Designing a minibinder against the ribonuclease VapC

A leucine on a strand of the bacterial ribonuclease VapC offers a hydrophobic foothold amid loops and helices rich in polar groups. The starting design, a 71-residue helical minibinder, covers this site with its first and third helices. All structures and binding outcomes here are computed predictions, not measurements, and only experiments could confirm them.

The target sequence is: MYLCDVNIYINAHREENVGYEFYHHWLTEQLSSSETFLYCDWILSAFIRIVTHPRIYKTPTPLEQAIAFTNTVRSQPNALGIMPGARHWQIFEKLCLESQTVGNLVPDASLAALAIESDAVWVSADADFKRFEPILTWQWLPPK

The starting binder is: MIELAELKEVLARVFQEAKNNAKTPQEAVLLLFRMLREAFGEDFLSKMSKETLQVFKNFRKMLEKYVAKQQ

Here is the predicted structure of the unmutated complex.
Amino acid sequence: MYLCDVNIYINAHREENVGYEFYHHWLTEQLSSSETFLYCDWILSAFIRIVTHPRIYKTPTPLEQAIAFTNTVRSQPNALGIMPGARHWQIFEKLCLESQTVGNLVPDASLAALAIESDAVWVSADADFKRFEPILTWQWLPPK
Amino acid sequence: MIELAELKEVLARVFQEAKNNAKTPQEAVLLLFRMLREAFGEDFLSKMSKETLQVFKNFRKMLEKYVAKQQ
Repeated sequence: MYLCDVNIYINAHREENVGYEFYHHWLTEQLSSSETFLYCDWILSAFIRIVTHPRIYKTPTPLEQAIAFTNTVRSQPNALGIMPGARHWQIFEKLCLESQTVGNLVPDASLAALAIESDAVWVSADADFKRFEPILTWQWLPPK
Repeated sequence: MIELAELKEVLARVFQEAKNNAKTPQEAVLLLFRMLREAFGEDFLSKMSKETLQVFKNFRKMLEKYVAKQQ
């Protein structure tokens, strides 16, 4: 089962982004499958923040459309909401120490720990998650 | 009848508890049935549509696999 980074949602939503057709198709396939798809409201709220941000996009996504996109994900029959459990913090500490994760990369370790605790395949366009191998099982989906 | 959104809220809580507490696939299934009975009553299966029943079956299979991998 997959857990997607915010950049996957952004690239599947913003037609102007490199690889939009690929990410849109890929995400649609996962959301329409019988396999459990994991989402986290932290990641979905970060999606809303980014796509509506006038300093990131000259034509930001209208708030109502950003919310509608997240509700489409959350409402799929195979979609299941998750949050950090009892083991998340211990996994997070281990990732930071073993990968020398500091500064702006620390939030990436928190996301990786969420995927590990949930036995998810983490999906991201960001190559930086390679630093958490082999503990993190992940699929790199870079822009094409 | 059980609405899909109500079912999924319970299933999400079951998965969260299984991450914290369930030790075997059998314990996880017992937890699932207990939480469904608490939410929807002893006859909860009879209150499921074809869609919600399929979601329940797929979730149970995923839950058993998850817990087995943690052993």

That leucine is target L80, and binder A12, F15 and F59 gather around it. Each mutant is compared with the incumbent, the best design so far.

The mutant M62Y+Q70L is strongly disfavored by the calculation. In helix 3, binder M62 rests against target M1 and T36, while Q70 only grazes target R87 and D119. The mutant has no reliable modelled pose. A rigid ring may fit poorly in methionine's place, or leucine may suit charged neighbors badly, but this pair cannot tell us which.

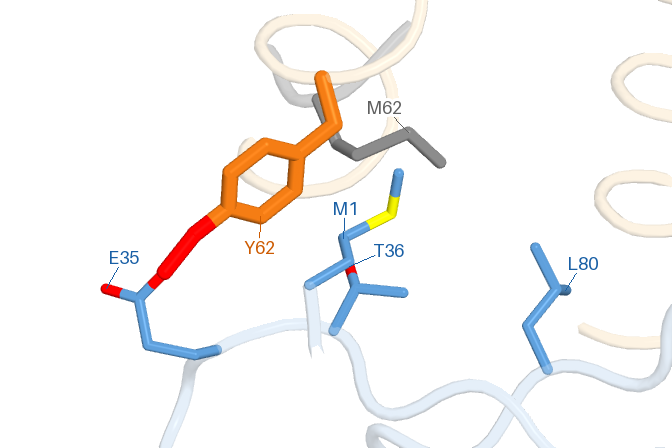
M62Y near target M1, E35, T36 and L80, with the old side chain gray, the new one orange and target residues blue. In every panel, a dashed line is a polar contact in that particular model; a bond that most other predictions lack is treated as absent in the text.

S46A is favored and becomes the incumbent. This binder loop position makes no lasting target contact as either serine or alanine. Elsewhere, binder Q70 gains a hydrogen bond to target R87, so any benefit is presumably indirect.

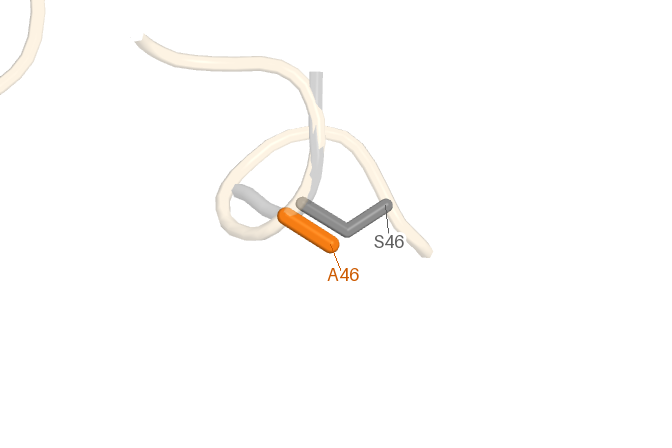
S46A, with no target residue close enough to draw.

The calculation strongly disfavors N58R. From helix 3, binder N58 hydrogen bonds to the backbone of target S34. With arginine, the complex cannot be placed with confidence, perhaps because the longer, charged side chain overshoots a partner that a short amide reaches.

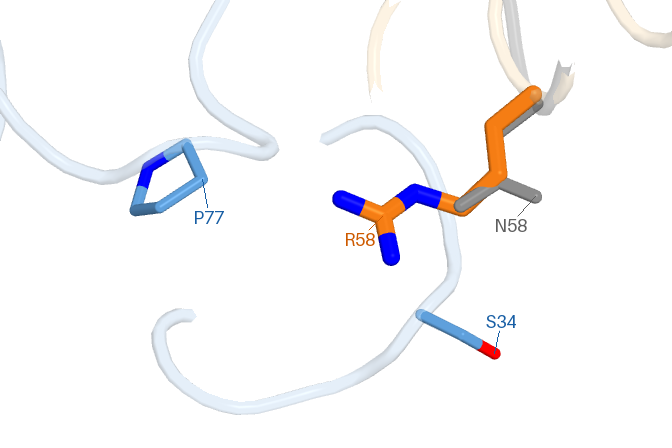
N58R near target S34 and P77.

Y66W is strongly disfavored. Binder Y66, also in helix 3, hydrogen bonds to target R87 and the E117 backbone while lying against S118 and D119. Tryptophan yields no dependable pose. It is still aromatic, but it is larger and lacks the hydroxyl that can both donate and accept a hydrogen bond.

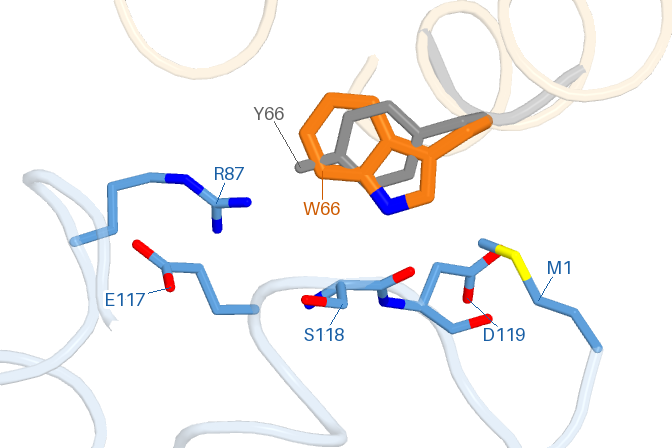
Y66W, overlaid on the earlier design's pose, near target M1, R87, E117, S118 and D119.

K8R+K69Y is heavily disfavored. In helix 1, binder K8 hydrogen bonds to the backbone of target R74, Q76 and A79; in helix 3, K69 forms a salt bridge with target D119. The mutant's placement is uncertain. Arginine's flat guanidinium may not fit where lysine's compact tip does, and tyrosine gives up the charge pair, so either edit could be responsible.

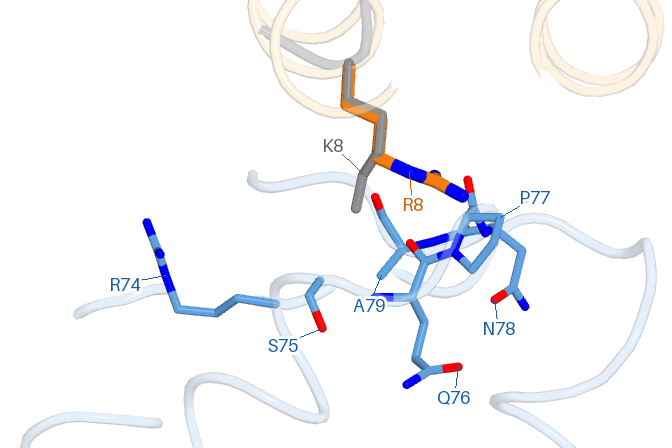
K8R, overlaid on the earlier design's pose, near target R74, S75, Q76, P77, N78 and A79.

The calculation weighs strongly against A12M. Binder A12 sets its methyl group from helix 1 against target L80, and methionine leaves no trustworthy pose. The likely inference is that the helix approaches too closely here to admit a long side chain, even a hydrophobic one.

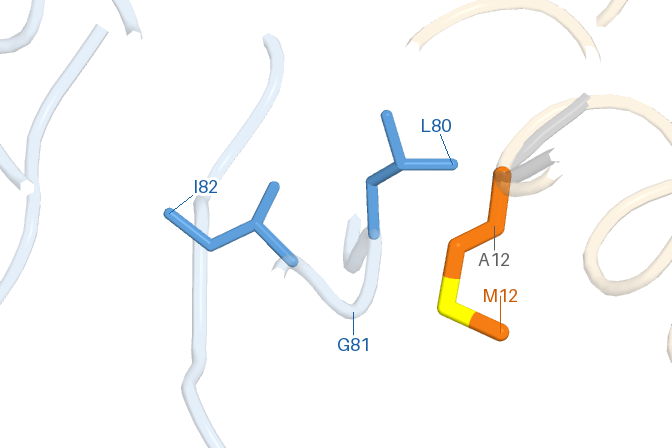
A12M, overlaid on the earlier design's pose, near target L80, G81 and I82.

K19S is strongly disfavored. Binder K19 reaches from helix 1 to hydrogen bond with the target's M83 backbone and S118, and it forms a salt bridge with E117. No reliable pose emerges with serine, which is uncharged and probably too short to span these partners.

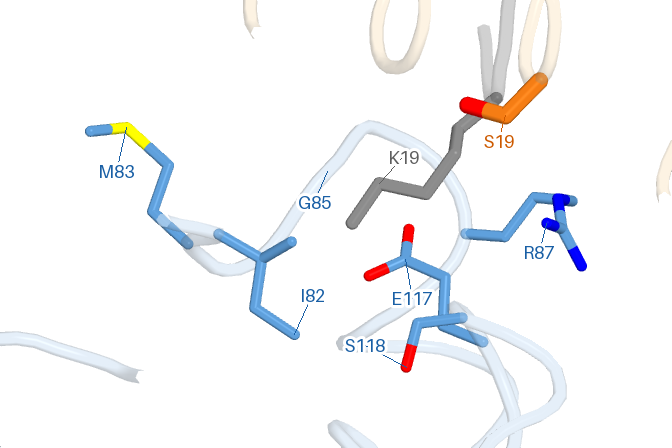
K19S near target I82, M83, G85, R87, E117 and S118.

The calculation favors F33E, which joins S46A in the incumbent. Position 33, in binder helix 2, has no persistent target contact before or after. Binder F15 loses its contact with target M1, and Q70 its bond to target R87, so the contacts do not explain the improvement.

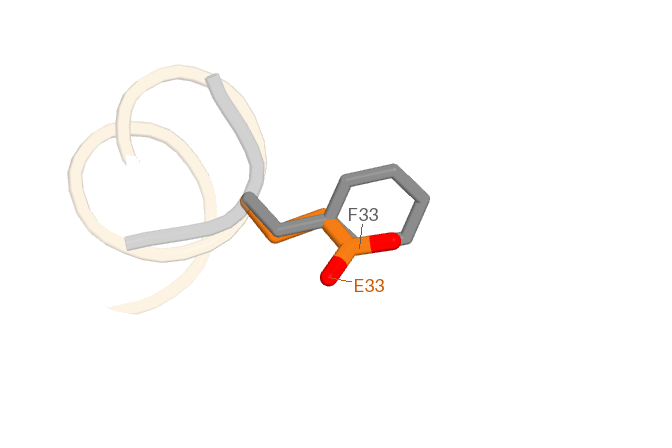
F33E, with no target residue close enough to draw.

K19F+K69I is strongly disfavored. The incumbent's lysines pair with target E117 and D119, respectively, and neither hydrophobic replacement can form a salt bridge or a side-chain hydrogen bond. The binder has no well-defined placement. This fits the serine result at position 19, although the two edits cannot be separated.

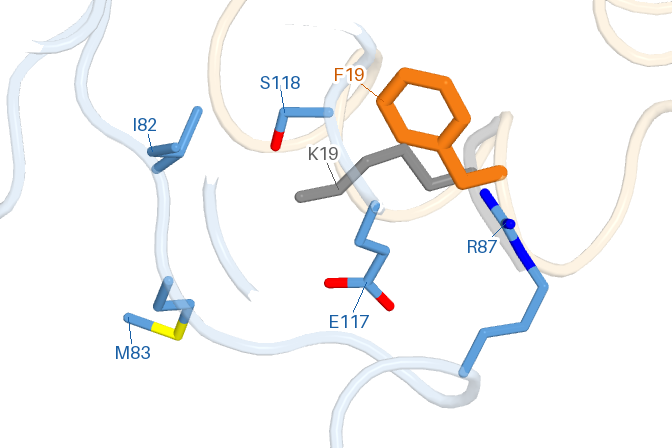
K19F, overlaid on the earlier design's pose, near target I82, M83, R87, E117 and S118.

For F15L, the calculation is strongly unfavorable. The ring of binder F15 in helix 1 lies against target L80, I82 and S118, whereas leucine merely brushes target L38 and I82. Binder A12 also loses target L80. Although binder K8 now touches that leucine and Q16 bonds to the target P84 backbone, the smaller side chain seems to leave the hydrophobic center underfilled.

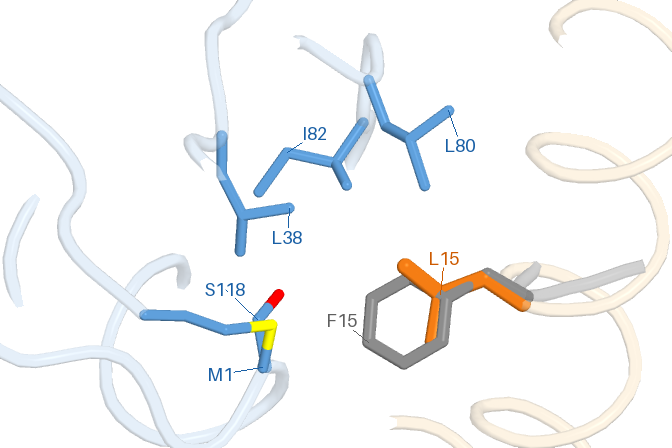
F15L near target M1, L38, L80, I82 and S118.

A22P+M48L is favored, and both edits enter the incumbent. Both are in binder loops, without lasting target contacts before or after. Hydrogen bonds appear elsewhere, from binder Q16 to the target P84 backbone, N58 to target N78, and Q70 to target R87. Proline may stiffen its loop and leucine may adjust internal packing, but neither can be credited alone.

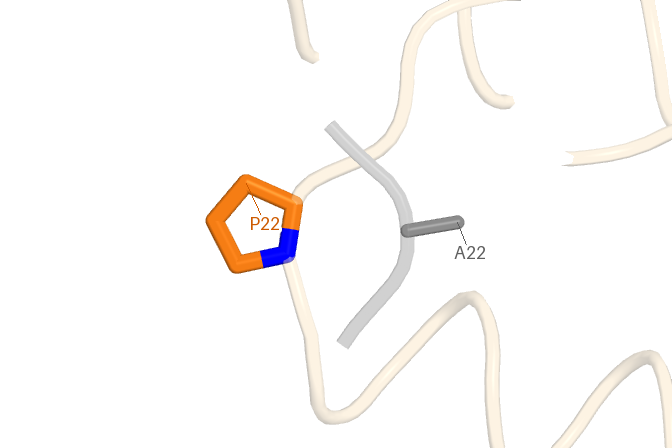
A22P, with no target residue close enough to draw.

N58V is disfavored by the calculation. Binder N58 now hydrogen bonds to both the target S34 backbone and N78, while valine only skims target S34 and T36. Binder K19 regains a salt bridge to target E117 that the incumbent lacks, without rescuing the mutant. Taken with arginine, this suggests that position 58 needs both polarity and the proper length.

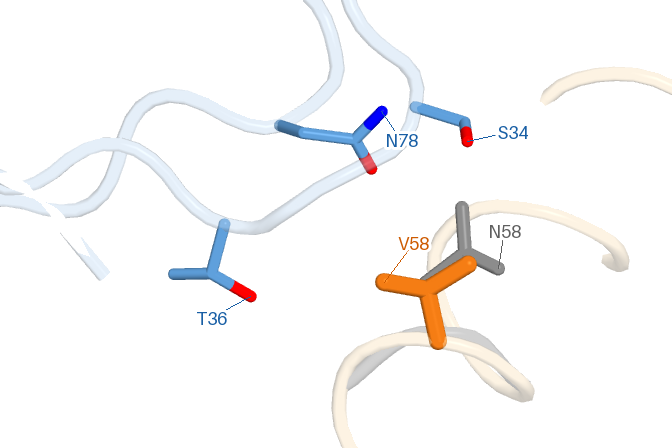
N58V near target S34, T36 and N78.

The calculation is indifferent to L11F, so the incumbent stays. Either side chain at this helix 1 position makes only glancing contact with target L80. Binder A12 loses its contact with that leucine, and N58 its bond to target S34, with no clear overall cost. The added bulk apparently finds nothing more to grip.

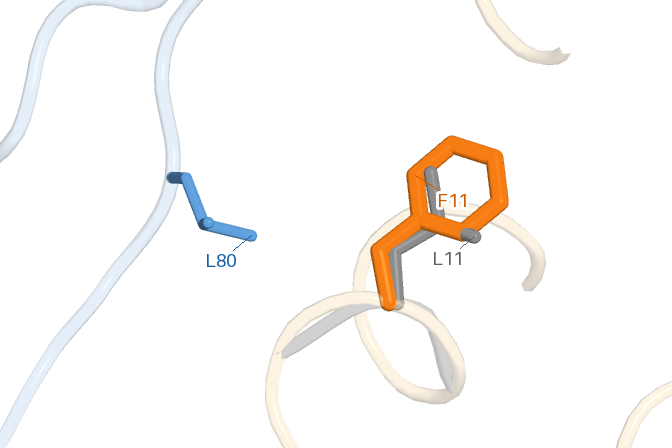
L11F near target L80.

K69M+Q70K is strongly disfavored. Binder M69 still leans on target D119 but cannot keep the salt bridge. K70 loses glutamine's hydrogen bond to target R87 and only grazes target I116, E117 and D119, while binder N58 loses its bond to target N78. Moving the positive charge one position along evidently fails to restore the pairing, though each edit's share is unknown.

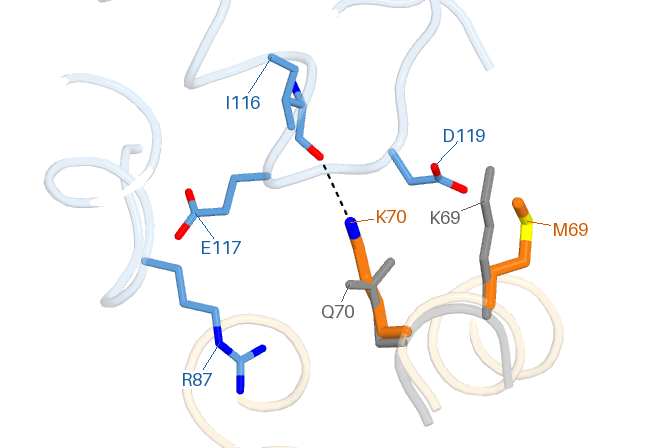
K69M+Q70K near target R87, I116, E117 and D119.

M62Y, now on its own, is strongly disfavored. Tyrosine keeps methionine's contact with target M1 and adds a hydrogen bond to the target S118 backbone, but it loses target T36. Binder K19 also recovers its salt bridge to target E117. These gains do not compensate, which suggests that methionine's flexible fit matters more and that this edit could have been enough to undermine M62Y+Q70L.

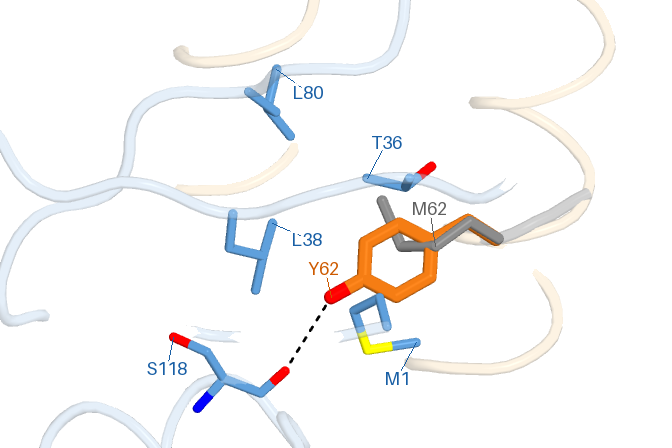
M62Y near target M1, T36, L38, L80 and S118.

L4V is neutral in the calculation and is not kept. Near the start of helix 1, binder L4 sits against target P77, which the shorter valine hardly reaches. Binder N58 also loses its bond to target N78. This edge of the interface appears to tolerate some loosening.

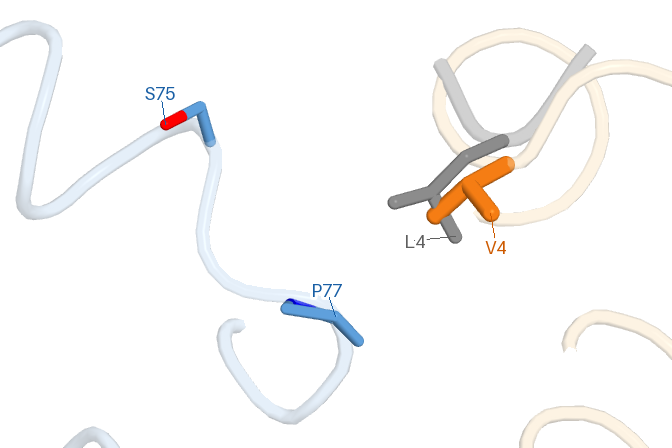
L4V near target S75 and P77.

The best design overall carries A22P+F33E+S46A+M48L. The calculation strongly favors it over the start and models its interface with confidence, although none of the edited residues makes a lasting target contact.

Its sequence is: MIELAELKEVLARVFQEAKNNPKTPQEAVLLLERMLREAFGEDFLAKLSKETLQVFKNFRKMLEKYVAKQQ

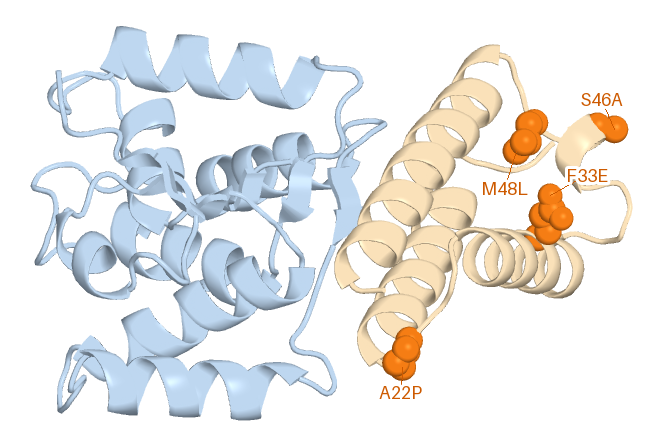
The final complex, with the target pale blue, the binder pale orange and the side chains that differ from the start as orange spheres.

For this target, the predictions favor a closely fitted hydrophobic center: on the binder, a small A12 against target L80, an aromatic F15 across target L80 and I82, and a flexible M62 against target M1 and T36. Binder V55 and F59 add hydrophobic contacts, and Q16 and N20 bond to target backbone, but these positions are untested.

Around that center, the predictions favor polar side chains of matching reach: binder K19 toward target M83, E117 and S118, N58 toward target S34 and N78, and Y66 toward target R87 and E117. Binder K8 against the target backbone, K69 against target D119 and Q70 against target R87 also look worth keeping, though they are changed only in paired edits. The things to avoid are extra bulk at binder positions 12, 62 and 66, a smaller side chain at 15, and the loss of well-placed polar groups. Positions 4 and 11 allow some latitude, while the predicted gains come from the binder's loops and second helix, away from direct contact.